User: My target is the antibiotic biosynthesis monooxygenase of Staphylococcus warneri: MEDKRLFYNQPGVVIKMKAKEGRGQELFDLCLKAKHLEELGIDDPTDWVLCRSDEDNDVLLAFEFFRSDEAKDNHYSKPSTEDETNEIMELLADIPQRIDTHIVYSSETEK

The starting antibody Fv is: VH: QVQLVQSGAEVKKPGASVKVSCKASGYTLRDHLTHWVRQAPGQGLEWMGYIFPSFNFIKYNEKFRGKATMTSDTSASTAYMELSSLRSDDTAVYYCARPKGIKKGLAYWGQGTTVTVSS VL: DIVMTQSPSTLSASVGDRVTITCKASQDISDSLAWYQQKPGKAPKLLISDATTLQSGVPSRFSGSGSGTEFTLTISSLQPDDFATYFCQQNYNFPYTFGQGTKLEIK

Structure prediction before any mutation:
């Protein structure tokens, strides 16, 4: 079965993280490792993107998109995977910010 | 403005369980860490762990792993801690608390919930 | 676990005195140290974070100093409201740990 990707009204999450001064690369590496270790089930993101801020090398933005609102809610209701998740928290200078979204337009669905 | 209000005192027998609630107001529970701290009678403070609901990150002090279970209900703005298989040495005041950031100390505290375990 | 050791365990003093309370960490914790005040039947109150940062609403007679393994809380001129138990806490590494407390009593 082929999942829809980047469609109108697809639920998502934007996450902003700020690492301790000079530790942005460590944060990126840990986030990437954590994402590769996820079991990709029906409640996990269909797409995810990790970006570094050009203006502050210690700032990371993650973009995640889910099959449905229920999938997003289920995903963030699961217990965290232990030590790697906590290692990420130890690298942070501030509380990570989470913004819940729905896609209002995507060029991916343009044809 | 920021306020943490805990459930009332509990008296339990050994072997029972108890679930302490911590209702947050003046902020979004999902977006902040909630810590749990206990204080046995006449004793100091012990850190039990924290929960971060945005990502369902949970960290336990290993001393309390298996004894304590921390959960949250973000729609009800409430954090919970359940203590299982209670023993008399679980008698303590249990606090929920919130820092201003990740490592800024615990700036906001609930009033405490006294749990008494007696045979 | 990082052990936090406070001294003294009990301190008797008079209004107007300058008092100091010491907290020692079993390893280097940089400045990851908080100080709390607790009165009987009440939740702890955060006084100082990051070893030296005075919290909003805390009187300026309170100050913190130190880094690494040794830290002090100083009350420059003791007031009646200051008779309480004081705790330090490290948040450098898990599990976070508190000192055993210092009870400050009226002489």
């Amino acid at each position: 079965m082929e999942d829809k990707r980047l469609f109108y009204n697809q639920p998502g999450v934007v996450i902003k993280m700020k690492a301790k001064e000079g530790r942005g690369q460590e944060l990126f590496d840990l986030c990437l490792k954590a994402k590769h270790l996820e079991e990709l089930g029906i409640d996990d993101p269909t797409d995810w993107v990790l970006c570094r801020s050009d203006e502050d090398n210690d700032v990371l933005l993650a973009f995640e998109f889910f099959r449905s609102d229920e999938a997003k809610d289920n995903h963030y209701s699961k217990p965290s995977t232990e030590d790697e998740t906590n290692e990420i928290m130890e690298l942070l200078a501030d509380i990570p910010q989470r913004i819940d979204t729905h896609i209002v337009y995507s060029s991916e669905t343009e044809k | 403005q920021v306020q943490l209000v805990q459930s009332g005192a509990e008296v339990k027998k050994p072997g029972a369980s108890v679930k302490v609630s911590c209702k947050a107001s003046g902020y979004t529970l999902r977006d902040h860490l909630t810590h749990w701290v206990r204080q046995a009678p006449g004793q100091g403070l012990e850190w039990m762990g924290y929960i971060f609901p945005s990502f369902n990150f949970i960290k336990y002090n290993e001393k309390f792993r298996g004894k304590a279970t921390m959960t949250s209900d973000t729609s009800a703005s409430t954090a919970y801690m359940e203590l299982s298989s209670l023993r008399s040495d679980d008698t303590a005041v249990y606090y929920c608390a919130r820092p201003k950031g990740i490592k800024k100390g615990l700036a906001y505290w609930g009033q405490g919930t006294t749990v008494t375990v007696s045979s | 676990d990082i052990v936090m050791t406070q001294s003294p365990s009990t301190l008797s003093a008079s209004v107007g005195d300058r008092v100091t309370i010491t907290c020692k960490a079993s390893q280097d914790i940089s400045d990851s140290l908080a100080w709390y005040q607790q009165k009987p039947g009440k939740a702890p109150k955060l006084l100082i974070s990051d070893a030296t940062t005075l919290q909003s609403g805390v009187p300026s007679r309170f100050s913190g100093s130190g880094s690494g393994t040794e830290f002090t809380l100083t009350i420059s001129s003791l007031q009646p409201d200051d008779f309480a138990t004081y705790f330090c806490q490290q948040n450098y590494n898990f599990p976070y740990t508190f000192g055993q407390g210092t009870k400050l009593e009226i002489k």

How does it sit?

Expert: All structures and outcomes here are computed predictions, not measurements. Numbering runs sequentially along each chain.

VH Leu33, Phe52 and Ile102 cover a hydrophobic patch around target Met89 and Ile95. In CDR-H2, VH Phe55 rests against target Ile15, Tyr76 and Pro96, and VH Phe57 against target Ser80, Thr85 and Met89. Salt bridges join VH Arg30, Arg65 and Lys103 to target Asp100, Glu82 and Glu90, respectively. This design is our first baseline.

User: If it acquires VH G101S + VL Y92V, which way does binding move?

Expert: Sharply downward, the prediction says. VH Gly101 in CDR-H3 only grazes target Ile95, as VL Tyr92 in CDR-L3 does target Glu90, yet the mutant has no reliable pose. Glycine may permit a loop shape that serine disfavors, but either replacement could be responsible.

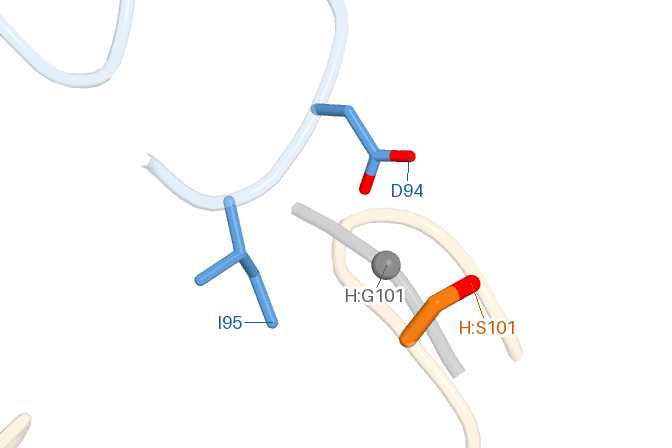
VH G101S near target Asp94 and Ile95, with the old side chain gray, the new one orange and target residues blue. Only one of the repeated predictions is pictured each time, with dashes for its possible hydrogen bonds; the description keeps to bonds found in a majority of the models.

User: Where does VH D31R + G101Y stand relative to the baseline?

Expert: Far behind in predicted binding. Both original residues merely brush target Ile95, and the mutant cannot be placed with confidence. Reversing a CDR-H1 charge near target Arg98 may cause repulsion, while tyrosine may crowd CDR-H3.

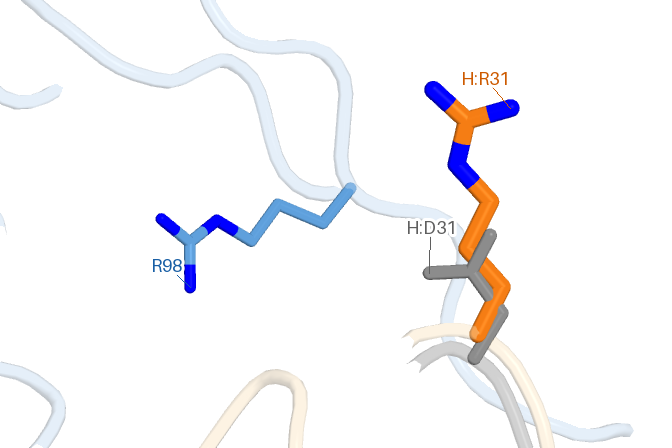
VH D31R beside target Arg98.

User: Any binding penalty from VH R30S + F57L?

Expert: Yes, a large one is predicted, and no convincing complex emerges. VH Arg30 pairs with target Asp100 and hydrogen-bonds to the target Arg98 backbone; serine lacks both its charge and its reach. Leucine also removes the broad ring lying against target Thr85 and Met89. Either loss could matter.

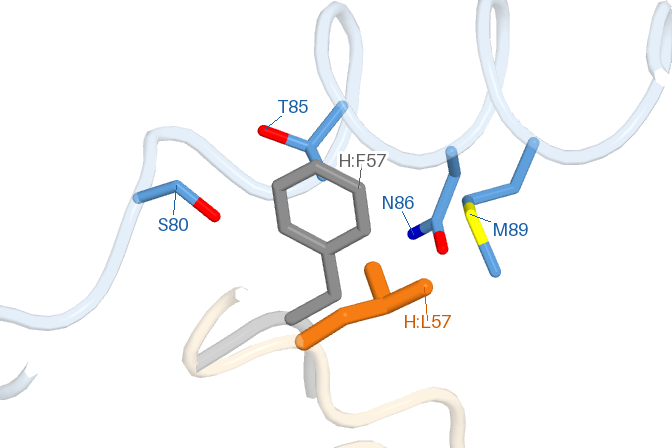
VH F57L with target Ser80, Thr85, Asn86 and Met89.

User: Should VH L33M + VL T52D count as a gain-of-binding mutant?

Expert: No, it is predicted to lose binding. VH Leu33 in CDR-H1 touches target Met89 and Ile95, whereas VL Thr52 in CDR-L2 has no consistent contact. The mutant's placement is uncertain, so contacts cannot settle the cause.

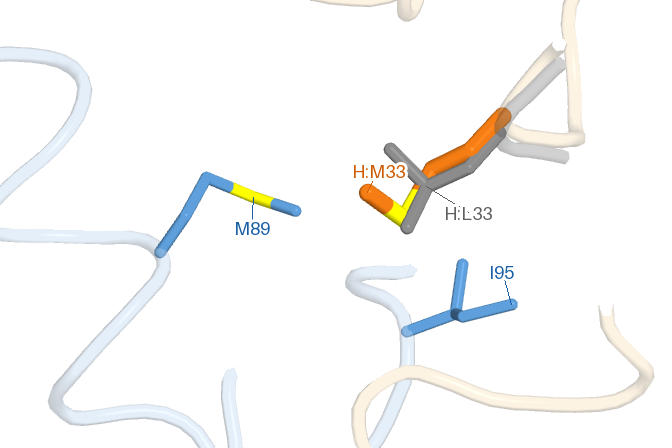
VH L33M with target Met89 and Ile95.

User: True or false: VH F52I + I102L changes binding very little.

Expert: True, as modelled. VH Ile52 keeps target Met89 but lets go of Ile95 and Pro96. VH Leu102 keeps target Met89, Leu92 and Asp94, losing Ile95. The remaining hydrophobic cover apparently suffices, but the baseline stays as it is.

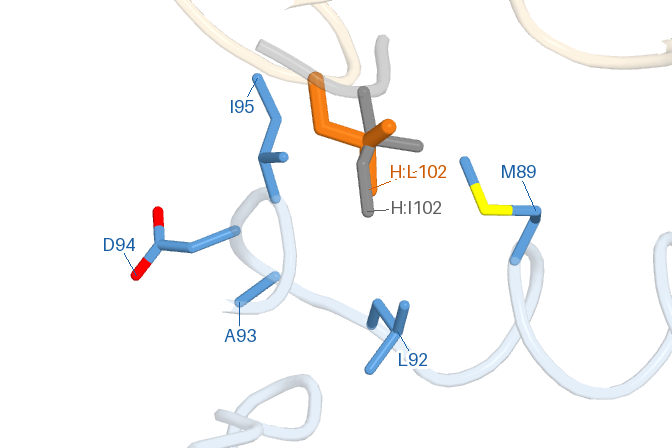
VH I102L with target Met89 and Leu92 through Ile95.

User: Suppose the baseline takes VH Y50L + S54D. Where does binding go?

Expert: Steeply down, by prediction, with no dependable pose. In CDR-H2, VH Tyr50 skims target Met89, and the VH Ser54 backbone hydrogen-bonds to target Arg98. Aspartate looks complementary to arginine, but burying its charge could be costly. Its effect cannot be separated from the leucine's.

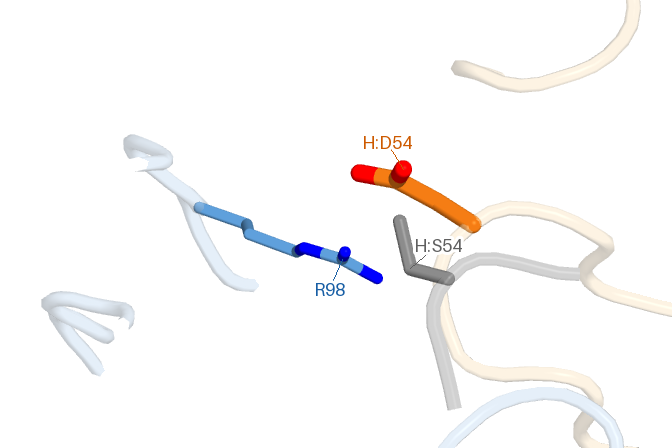
VH S54D beside target Arg98.

User: How does VH S54A alone compare with the baseline?

Expert: It comes out ahead in predicted binding and becomes the baseline. The hydrogen bond to target Arg98 survives because it uses the binder's backbone, and neighboring VH Phe55 now also leans on that arginine. A small side chain without a hydroxyl seems to let the loop settle better.

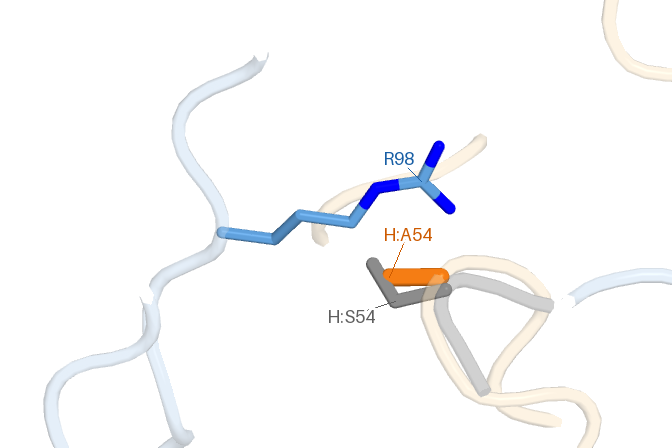
VH S54A beside target Arg98.

User: Is there a cost to VH A54S + K100Q?

Expert: Yes, modelled binding weakens. The bond to target Arg98 persists, but VH Gln100 lacks lysine's light touch on target Ile95, and VL Phe94 loses contact with target Glu90. This fits a preference for alanine at VH 54, though the glutamine may contribute.

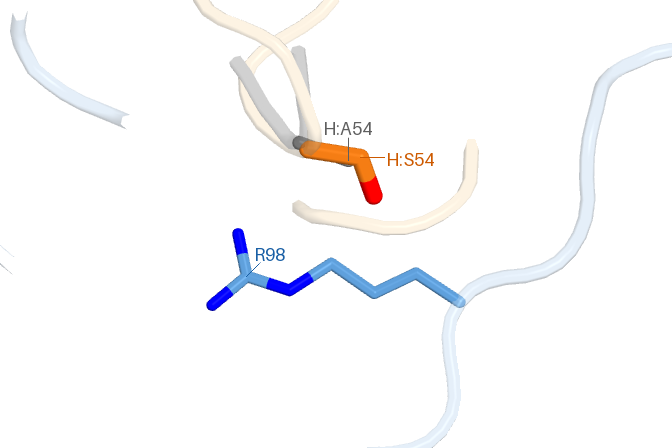
VH A54S beside target Arg98.

User: Does VH F52Y qualify as a gain in binding?

Expert: No, it is expected to lose heavily, and its pose is unresolved. VH Phe52 lies among target Met89, Ile95 and Pro96. In this arrangement, the added hydroxyl may be forced against nonpolar atoms without a hydrogen-bond partner.

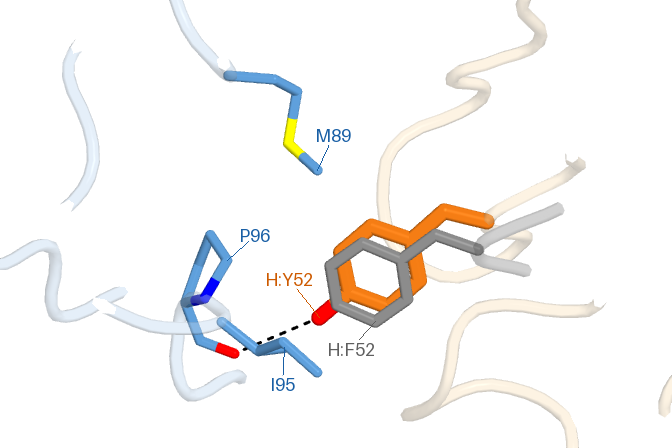
VH F52Y with target Met89, Ile95 and Pro96.

User: True or false: VH L33H leaves binding about the same.

Expert: False; computed binding deteriorates greatly, with no trustworthy placement. Histidine's rigid, polar ring is probably a poor substitute for leucine against the greasy side chains of target Met89 and Ile95.

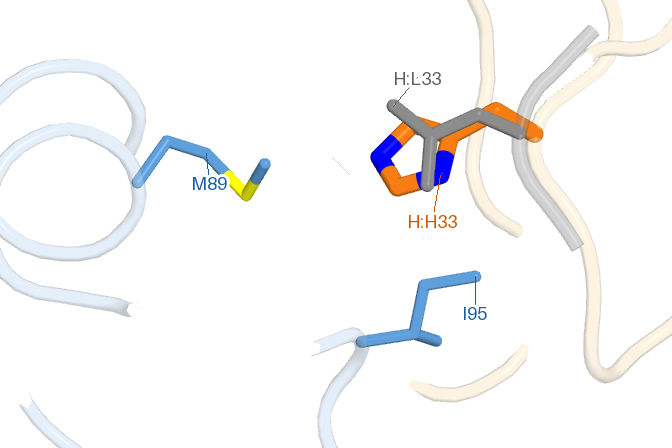
VH L33H with target Met89 and Ile95.

User: With VH Y50I + I102T, which direction does binding take?

Expert: Upward, in the prediction, and both replacements join the baseline. VH Tyr50, which by now rests on target Met89, gives way to an isoleucine with no lasting contact. VH Thr102 leaves target Met89 and Leu92, keeps Asp94, reaches Gln97 and forms a backbone-to-backbone hydrogen bond with Ile95.

The interface shifts more widely too. VH Leu33 and Phe52 leave target Met89, and VH Arg30 loses its bond to the target Arg98 backbone. In exchange, VH Pro99 meets target Ile95, VH Lys104 bonds to the target Leu92 backbone, and the VL Tyr92 backbone bonds to target Lys20. This reseating may explain the gain, though neither replacement can take sole credit.

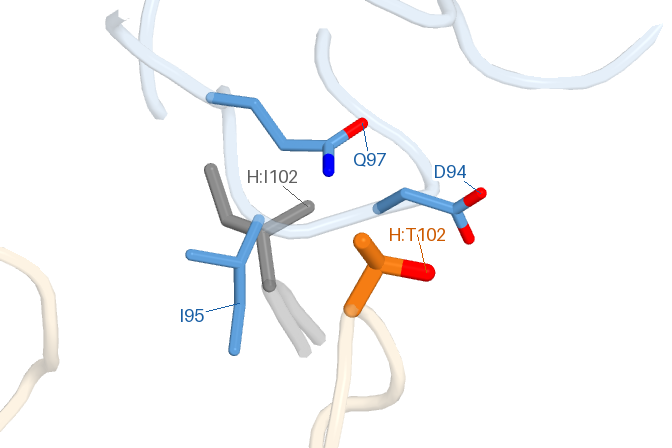
VH I102T with target Asp94, Ile95 and Gln97, the old binder overlaid on the new pose.

User: Where does VH L33M + F52Y stand against this baseline?

Expert: Ahead in predicted binding, so both carry forward. VH Met33 retains target Ile95, while VH Tyr52 retains target Ile95 and Pro96 and adds a hydrogen bond to the Pro96 backbone. Both replacements appear in earlier losing mutants, so context matters: the shifted interface, the flexible methionine or both may now let the hydroxyl find a partner.

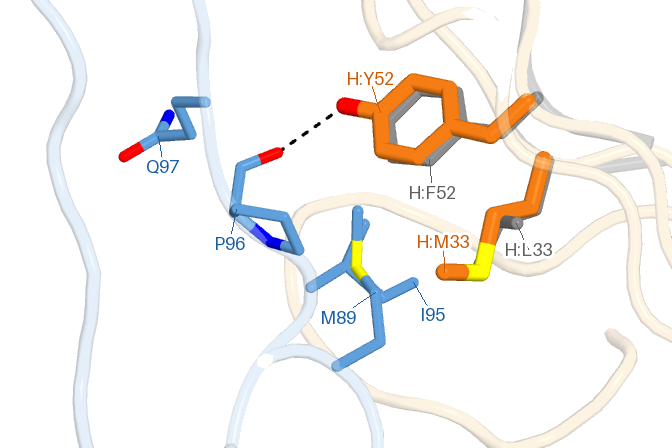
VH L33M + F52Y with target Met89, Ile95, Pro96 and Gln97.

User: Any penalty from VH N56G?

Expert: None is predicted, and no bonus either, so the baseline keeps VH Asn56. Its side chain hydrogen-bonds to the backbone of target Ser77 and Lys78; glycine instead bonds backbone to backbone with target Tyr76 and Ser80. VH Arg30 and Ala54 also lose their packing against target Arg98. The exchanges seem to cancel.

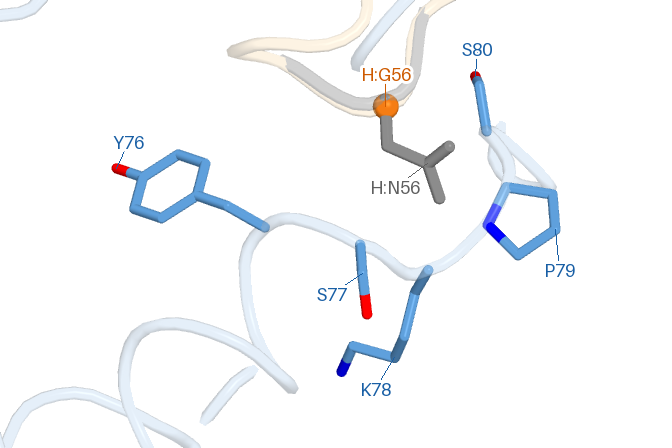
VH N56G with target Tyr76 through Ser80.

User: Is VH G101L + VL F94E a gain-of-binding mutant?

Expert: No, predicted binding falls a long way, leaving no credible pose. VL Phe94 lies against target Glu90 and bonds to it through its backbone, so glutamate would bring like charges together. Leucine may also distort CDR-H3, where VH Gly101 just reaches target Ile95.

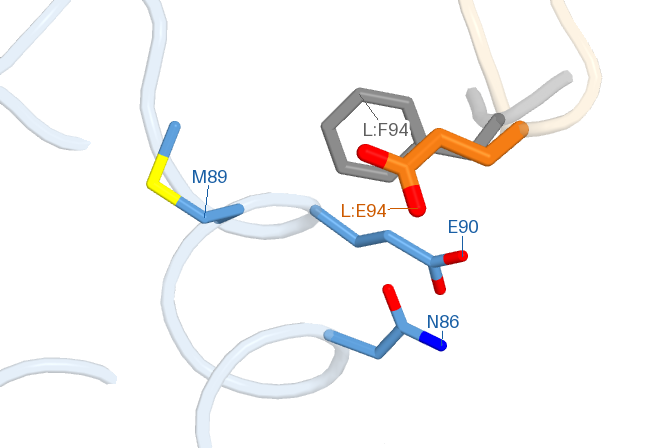
VL F94E with target Asn86, Met89 and Glu90.

User: True or false: VH F55S makes little difference to binding.

Expert: False; modelled binding drops severely, and the pose becomes uncertain. VH Phe55 nestles among target Ile15, Met89, Pro96 and Arg98. Small, polar serine probably leaves that largely hydrophobic space unfilled.

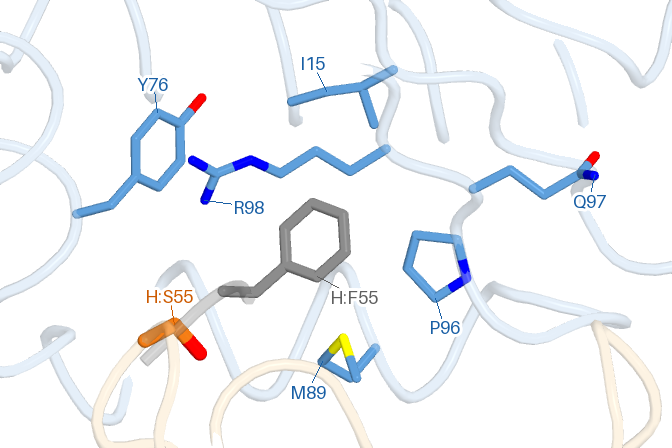
VH F55S with target Ile15, Tyr76, Met89, Pro96, Gln97 and Arg98.

User: Which design is best overall?

Expert: The one carrying VH L33M + Y50I + F52Y + S54A + I102T, with VL unchanged. It is predicted to bind far better than the start, with a confidently modelled interface.

Its sequence is: VH: QVQLVQSGAEVKKPGASVKVSCKASGYTLRDHMTHWVRQAPGQGLEWMGIIYPAFNFIKYNEKFRGKATMTSDTSASTAYMELSSLRSDDTAVYYCARPKGTKKGLAYWGQGTTVTVSS VL: DIVMTQSPSTLSASVGDRVTITCKASQDISDSLAWYQQKPGKAPKLLISDATTLQSGVPSRFSGSGSGTEFTLTISSLQPDDFATYFCQQNYNFPYTFGQGTKLEIK

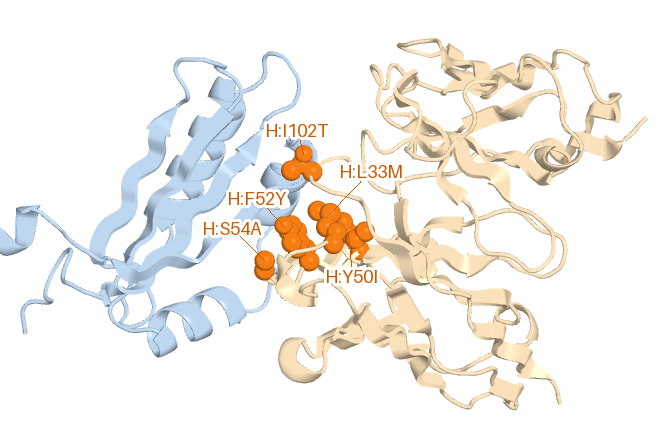
The final complex, with the target pale blue, the binder pale orange and side chains that differ from the start as orange spheres.

User: What does this target want from a binder?

Expert: The predictions favor hydrophobic cover over target Met89, Ile95 and Pro96, combined with hydrogen bonds to the exposed backbone of that loop. The clearest preferences are a large nonpolar ring at VH 55 and alanine over serine at VH 54. VH 33 suits leucine or, in the final setting, methionine. Threonine at VH 102 is favored together with isoleucine at VH 50, and tyrosine at VH 52 helps only in the design that has both plus VH Met33.

Around this core, the favored design keeps VH Arg30 by target Asp100, VH Phe57 on target Thr85 and Met89, VL Phe94 on target Glu90, and glycine at VH 101, although the evidence for these comes from paired replacements. VH 56 accepts asparagine or glycine. The predictions argue against histidine at VH 33 and serine at VH 55 and, more tentatively, against aspartate at VH 54 or new like charges beside target Arg98 and Glu90.